User: The target is a cupin from Cyanobacteriota, possibly a single domain of it: MIQGRATQGQDWMVADDGQVQACTTPRQWDLLETPYHFHRFLTQVEDVLKKSLNEYDCLPAIRHLVRKLALNSYWLQTQHPKLSTLSDVAIQTLYNEIGYPLTVQTNTYPPGMVSPIHNHGTWGVVTLLKGEEKNTFWQHTPTQAFKDKLTPVGEKIFRPGDVISFSPGAIHCVEAVGSTPLVTFNLYGETHSKDRFKFDPKTHQAKNF

The starting design is a 76-residue minibinder: GTSNPEFADVEVKVRRDDDGDVSLAISYTDKDSGRRRTVYVHSDPSFDLDDLDALLRDMFAVSVDEVDLEFFSEDN

Here is the predicted structure of the unmutated complex.
């Protein structure tokens, strides 16, 4: 196999119920002769979002822009947040925008780190820059006794070249697999803390964060 | 300003923190919206002016000679 993992990657959609679906995407290699510049990426994401108020309608185009950036930006491949501990993710917030808030960040996970089970409270698009990411997916399955009970749905390992979109309520847990750090590029819409939760599967409780 | 049709007035603030890591705040005016945007980048202690020039060319299509560059260190 001589193709890079980025050229063999797949688009994915993770729904609120934890179902993961492969999305149809052209598997064309689109290397540009010049870098895809970050200022243009930010403007083009904004333009996509302005054309529709429905987040699902925007996600295929946003995944395309994220893939384009990841394939055509040397700085993104080389400028990653430095780990300060082996127990915490390192997060670099690359961008704030007043008036149309987006969160753009890169994350470095220590090898073997497992995140809390959580949602984002907004749509998200993630791609992997280095390493492999095991996701476990959960469905919110309330009962009379436990209104925030979760049921596991499945798991999947993502690799560089995969671009994953998430609905606002999609619940997952991330594990950095392998012996090297996991590095991700993350684009999120406006975060509303009232809609973002961490979940404890042992106590069946949820907390805002 | 600049002849670029998409942005103007690129300003780069460079800081070193207590660990020697470099923090960049790259600000520019988006001509389409008129809004001021700031992009943040962290890098390791070895990051130098040649690295900054390469980064700016890669991220924004500008050289260090085309930006308003300011250096300062983190508080003592």
């Amino acid at each position: 196999m001589i193709q890079g993992r980025a050229t063999q990657g797949q688009d994915w959609m993770v729904a609120d119920d934890g179902q993961v679906q492969a999305c149809t995407t052209p598997r064309q290699w689109d290397l540009l002769e010049t870098p895809y510049h970050f200022h243009r990426f930010l403007t083009q994401v904004e333009d996509v979002l302005k054309k529709s108020l429905n987040e699902y309608d925007c996600l295929p185009a946003i995944r395309h822009l994220v893939r384009k950036l990841a394939l055509n930006s040397y700085w993104l491949q080389t400028q990653h947040p430095k780990l300060s501990t082996l127990s915490d993710v390192a997060i670099q917030t690359l961008y704030n925008e007043i008036g149309y808030p987006l969160t753009v960040q890169t994350n470095t996970y220590p090898p073997g780190m497992v995140s809390p089970i959580h949602n984002h409270g907004t749509w998200g698009v993630v791609t992997l820059l280095k390493g492999e990411e095991k996701n476990t997916f959960w469905q919110h399955t309330p009962t009379q006794a436990f209104k925030d009970k979760l049921t596991p749905v499945g798991e999947k390992i993502f690799r560089p070249g995969d671009v994953i979109s998430f609905s606002p309520g999609a619940i997952h847990c991330v594990e950095a697999v392998g012996s090297t750090p996991l590095v991700t590029f993350n684009l999120y819409g406006e975060t509303h803390s009232k809609d973002r939760f961490k979940f404890d599967p042992k106590t069946h409780q949820a907390k805002n964060f | 300003g600049t002849s670029n049709p998409e942005f103007a007035d690129v300003e780069v603030k460079v800081r070193r923190d207590d660990d020697g890591d470099v923090s960049l705040a790259i600000s520019y005016t988006d001509k389409d919206s008129g809004r001021r945007r700031t992009v943040y980048v962290h890098s390791d202690p070895s990051f130098d002016l040649d690295d900054l020039d390469a980064l700016l060319r890669d991220m924004f299509a500008v050289s260090v000679d085309e930006v308003d560059l300011e250096f300062f260190s983190e508080d003592n």

How does it sit on the target?

Expert: Its third strand pairs with a target strand, binder Tyr40 bonding to target Leu94 through their backbones, while binder Arg35 and Arg37 form salt bridges with target Glu46. The binder's helix rests against target Phe38 and Trp75, and several binder side chains surround target His39. All structures and binding effects here are computed, not measured in a laboratory.

User: Taking that design as the reference, can you tell me how binding shifts, if at all, with binder Asp21 to Arg?

Expert: It isn't predicted to shift, so the reference stays. On the second strand, Asp21 forms a salt bridge with target Lys82, which arginine only grazes. Binder Asp44 pairs with that lysine instead, perhaps compensating.

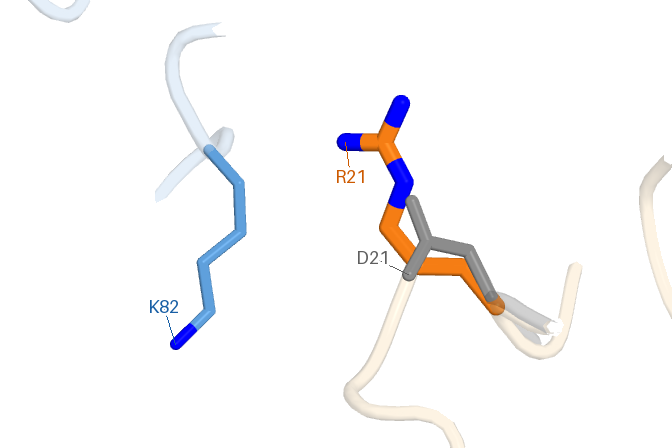
Asp21 to Arg beside target Lys82, with the old side chain gray, the new one orange and the target blue. In every panel, a dashed line is a polar contact in that particular model; some don't hold up in repeat predictions, and the text doesn't count them.

User: Say whether Val39 to Lys hurts or helps binding.

Expert: It hurts badly in the prediction. Val39, on the third strand, lies against target Phe38. The variant cannot be placed reliably, so its contacts are unknown, but burying a charge in that hydrophobic spot is probably costly.

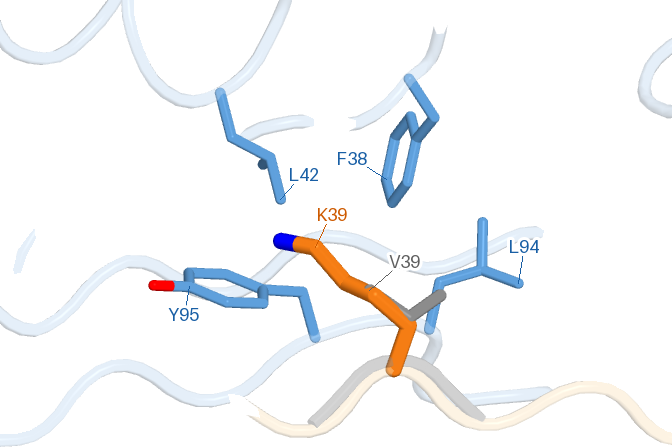
Val39 to Lys, overlaid on the reference pose, with target Phe38, Leu42, Leu94 and Tyr95.

User: Would Tyr28 to Lys with Met59 to Asp count as affinity maturation?

Expert: No, predicted affinity erodes sharply. Lys28, on the second strand, largely loses the tyrosine's contact with target His39. In the helix, Met59 touches target Phe38 and Trp75 and bonds to the Phe38 backbone, whereas aspartate sits against target His37 and His39. Lost hydrophobic packing is a likely cause, though either mutation could be responsible.

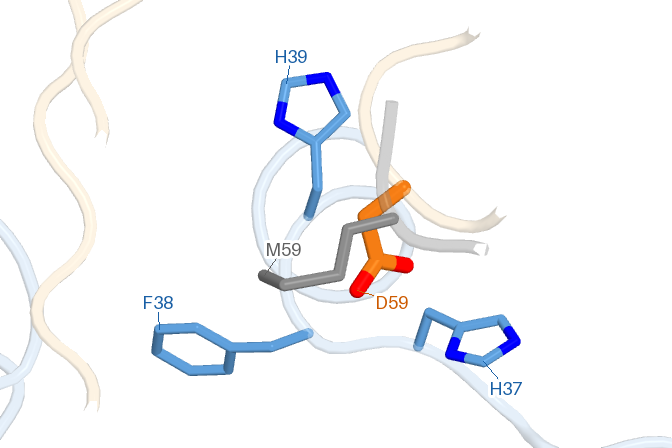
Met59 to Asp, with the old binder overlaid on the new pose, near target His37, Phe38 and His39.

User: Suppose Asp32 to His were present. Would this be a poorer binder?

Expert: No, it is predicted to be a better one, and it becomes the reference. Asp32 sits in a loop close to target Asp47, negative beside negative. Histidine hydrogen-bonds to that aspartate and rests against target Thr43, plausibly relieving the repulsion.

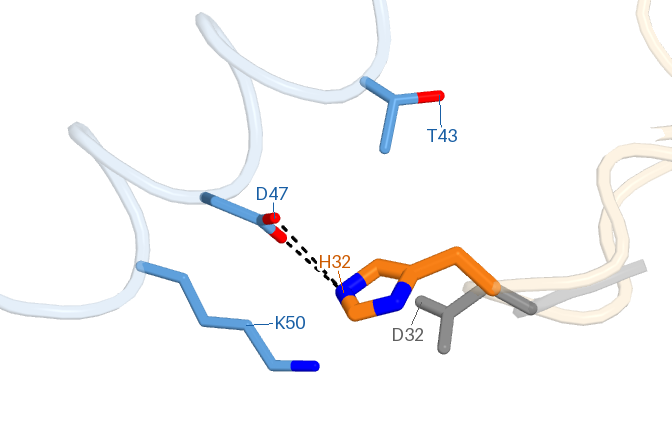
Asp32 to His with target Thr43, Asp47 and Lys50.

User: How does binding shift, if at all, with Arg37 to Phe?

Expert: Predicted binding shifts far downward. From the third strand, Arg37 pairs with target Glu46, hydrogen-bonds to target Thr43 and the His39 backbone, and lies along target Leu42 and Tyr95. No trustworthy pose emerges for the variant, presumably because phenylalanine cannot supply those polar interactions.

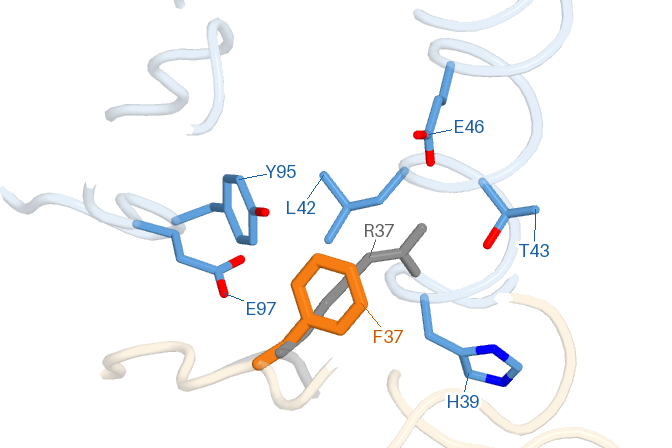
Arg37 to Phe among target Leu42, Thr43, Glu46 and Tyr95.

User: Does His32 to Ser hurt or help?

Expert: Neither, as modelled, so His32 stays. Serine gives up the bond to target Asp47 and scarcely reaches target Thr43. This suggests that the earlier gain owes more to removing the negative charge than to histidine's own contacts.

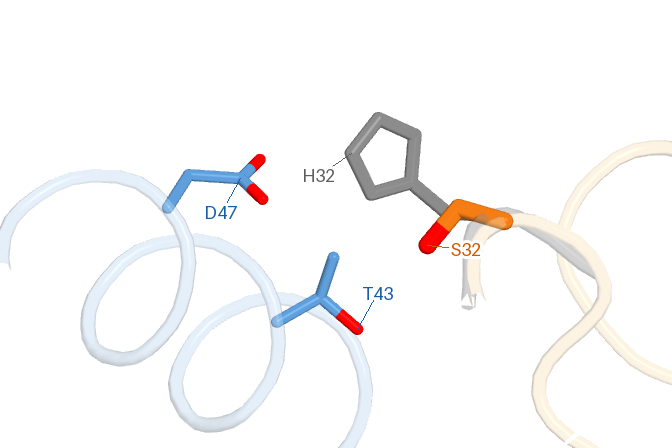
His32 to Ser beside target Thr43 and Asp47.

User: Would Phe7 to Ile with Asp18 to Lys mature affinity?

Expert: Yes, predicted affinity rises greatly, and both mutations join His32 in the reference. Both lie in loops. Ile7 touches target His39 as phenylalanine does, while position 18 has no stable target contact either way. Binder Asn4 gains a hydrogen bond to His39, though some contacts elsewhere disappear. A better fit around that histidine or the altered charge might contribute, but the mutations' effects cannot be separated.

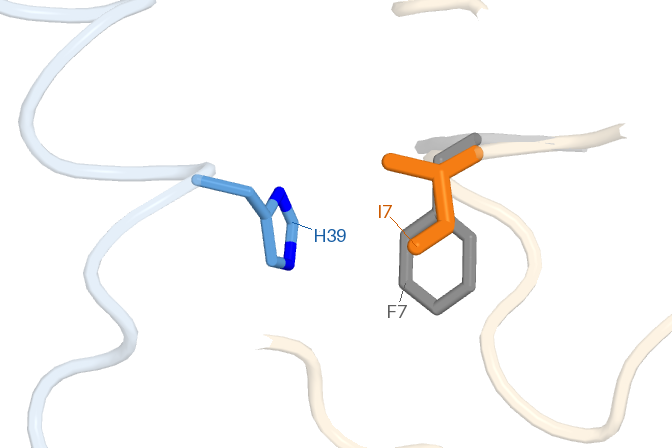
Phe7 to Ile against target His39.

User: Suppose Val41 to Asn were present. Would binding be poorer?

Expert: No, it is expected to be about as good, and the reference stands. Val41, on the third strand, leans on target Trp75, while asparagine only brushes target Trp75, Gln79 and Gln92. That packing appears dispensable.

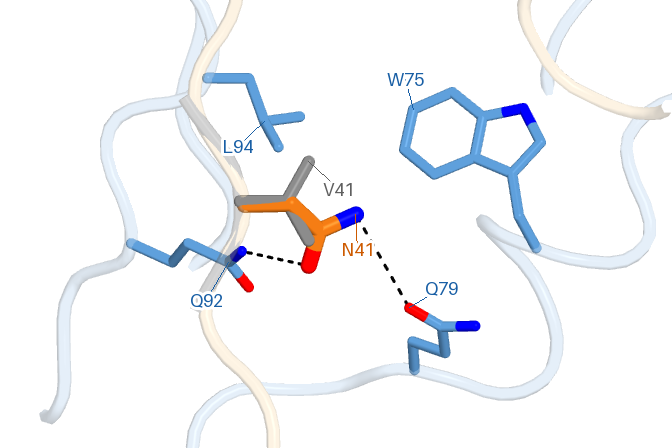
Val41 to Asn near target Trp75, Gln79, Gln92 and Leu94.

User: Can you tell me whether binding shifts with Arg57 to Glu?

Expert: It shows no real shift in the prediction, so Arg57 stays. This helix residue hardly meets target His37. Glutamate bonds to it through the binder backbone, so side-chain charge seems to matter little here.

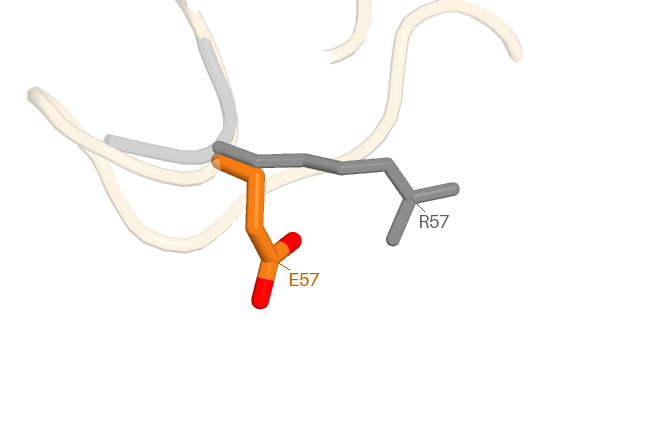
Arg57 to Glu, with no target residue near enough to draw.

User: Say whether Arg37 to Tyr with Val39 to Leu hurts or helps.

Expert: The pair hurts predicted binding severely. Tyr37 touches target Glu46 and Tyr95 but lacks arginine's salt bridge and hydrogen bond to them. Leu39 keeps target Phe38 and also reaches target Leu42 and Tyr95. The lost salt bridge is a plausible cause, though crowding by leucine cannot be excluded.

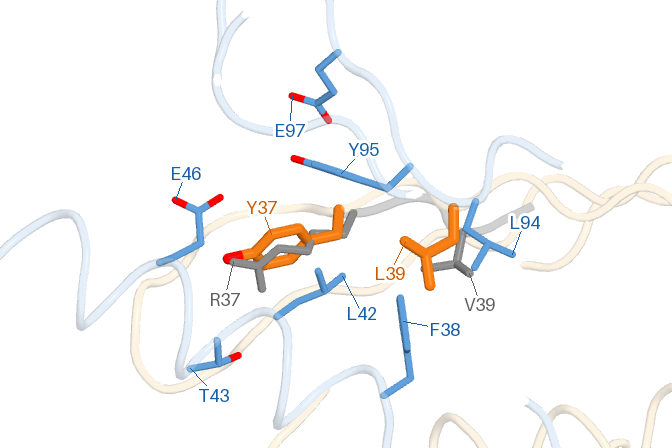
Arg37 to Tyr and Val39 to Leu with target Phe38, Leu42, Glu46 and Tyr95.

User: Is Arg37 to Ala with Thr38 to Arg an affinity-maturing change?

Expert: No, it erodes computed affinity. Alanine loses the salt bridge to target Glu46 and most contact with target Tyr95. Next along the strand, Thr38's backbone bond to target Glu97 disappears, and Arg38 only skims the surface. A neighboring arginine apparently cannot stand in for Arg37.

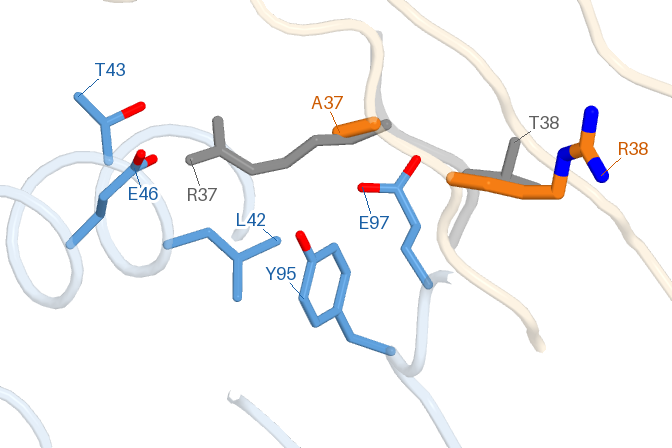
Arg37 to Ala and Thr38 to Arg with target Leu42, Glu46, Tyr95 and Glu97.

User: Suppose the variant carried Ser73 to Tyr. Would it bind more poorly?

Expert: No, about as well, by prediction, and the serine stays. Binder position 73, on the fourth strand, makes no lasting target contact with either side chain.

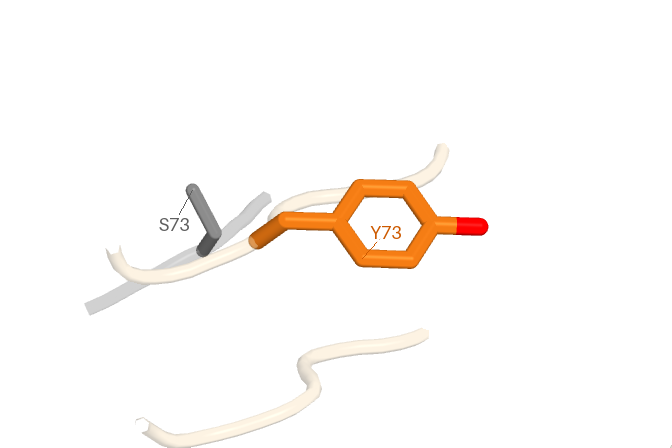
Binder Ser73 to Tyr, with no target residue within drawing range.

User: How does binding shift with Ser33 to His plus Phe60 to Val?

Expert: Modelled binding stays level, so neither is kept. In its loop, Ser33 barely reaches the target, whereas histidine hydrogen-bonds to target Asp47, Lys50 and the Thr43 backbone. In the helix, Val60 still touches target His39. Binder His42 and Asp58 lose some contacts, so gains and losses may cancel.

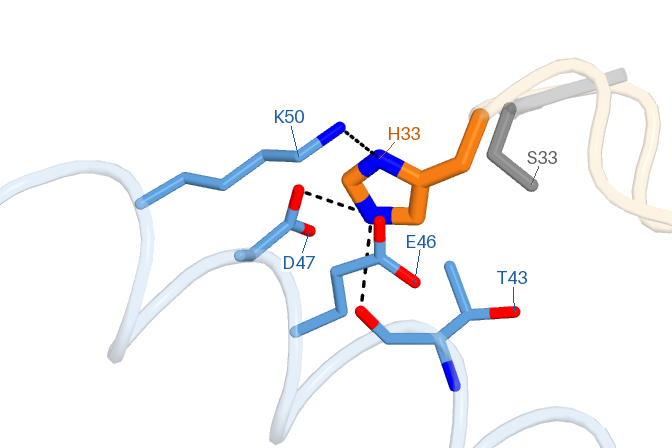
Ser33 to His with target Thr43, Glu46, Asp47 and Lys50.

User: Does Tyr28 to Phe with Phe60 to Asn hurt or help?

Expert: It is predicted to hurt. Phe28 preserves the packing against target His39, but Asn60 largely loses it, and binder Asp58 drops its bonds to target His37 and Ser73. Since the variant with valine holds up, position 60 may need a hydrophobic residue, although neither mutation is tested alone.

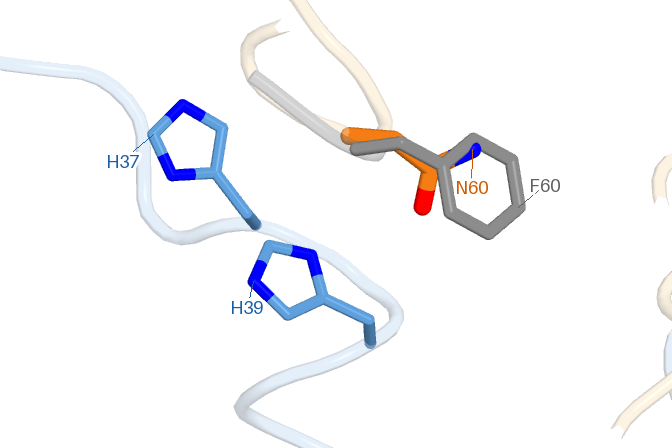
Phe60 to Asn near target His37 and His39.

User: Would Ile7 to Thr with Asp58 to Phe be considered affinity-maturing?

Expert: No, expected affinity falls steeply. From the helix, Asp58 hydrogen-bonds to target Ser73 and the backbone of target Tyr74 and Trp75. Phenylalanine lies against target Phe38, Ser73 and Trp75 but cannot make those side-chain bonds. That may explain the drop, though Thr7, still touching target His39, could contribute.

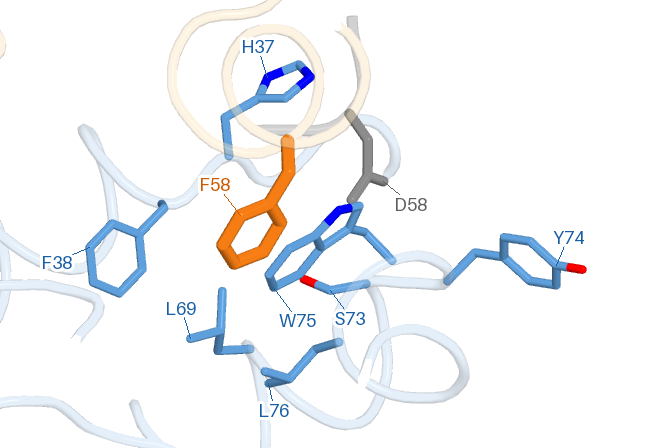
Asp58 to Phe among target Phe38, Ser73, Tyr74 and Trp75.

User: Suppose Asp58 to Glu were present. Would the binder be poorer?

Expert: No, it is computed to be about as good, and Asp58 stays. Glutamate retains the bonds to the backbone of target Tyr74 and Trp75, suggesting that the carboxylate matters more than side-chain length.

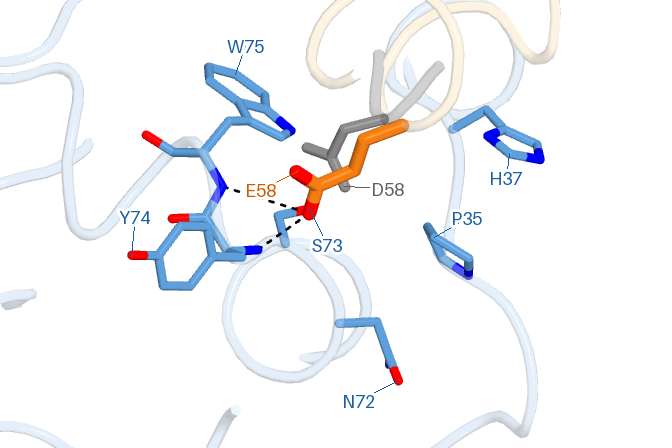
Asp58 to Glu among target Pro35, His37, Ser73, Tyr74 and Trp75.

User: Can you tell me how binding shifts with Glu6 to Asp plus Ile7 to Phe?

Expert: It shifts strongly downward in the prediction. Both loop residues still touch target His39, and Asp6 keeps the salt bridge to target Arg40, so their own contacts don't explain it. Elsewhere, binder Asn4 and Arg37 lose hydrogen bonds to target His39 and Tyr95, respectively, hinting at a changed fit.

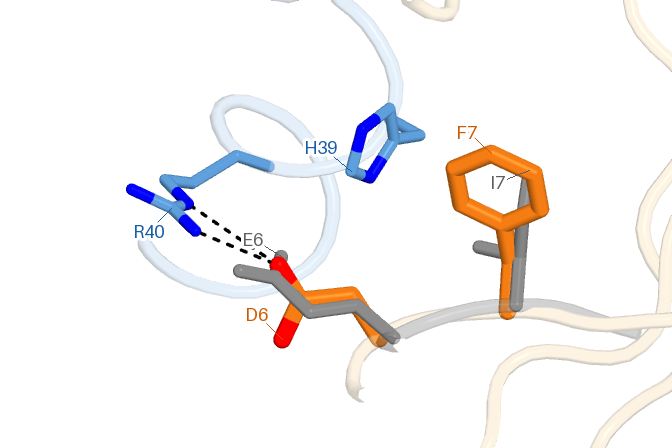
Glu6 to Asp and Ile7 to Phe beside target His39 and Arg40.

User: Which design is best overall?

Expert: The reference carrying Phe7 to Ile, Asp18 to Lys and Asp32 to His, predicted to bind far better than the start: GTSNPEIADVEVKVRRDKDGDVSLAISYTDKHSGRRRTVYVHSDPSFDLDDLDALLRDMFAVSVDEVDLEFFSEDN

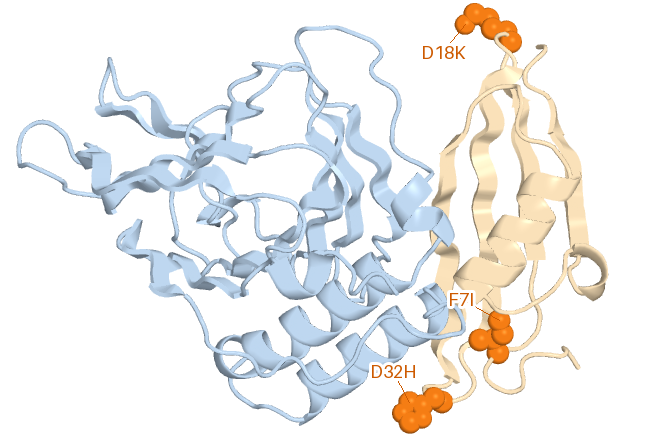
The final complex, with the target pale blue, the binder pale orange and the side chains that differ from the start as orange spheres.

User: What does this target want from a binder?

Expert: The predictions favor a strand paired with target Leu94, carrying arginine at binder position 37 to meet target Glu46 and a small hydrophobic residue at 39 against target Phe38. In the binder helix, they favor a carboxylate at 58 for the backbone of target Tyr74 and Trp75, and methionine at 59 against target Phe38 and Trp75. Around target His39, they favor binder Glu6 and Ile7, an aromatic at 28 and a hydrophobic residue at 60. Several of these preferences rest on paired mutations, and Ile7's benefit is inseparable from that of Lys18.

They argue against a negative charge at binder position 32, where histidine or serine serves, against lysine at 39, and against trading the polar bonds of Arg37 or Asp58 for aromatic bulk.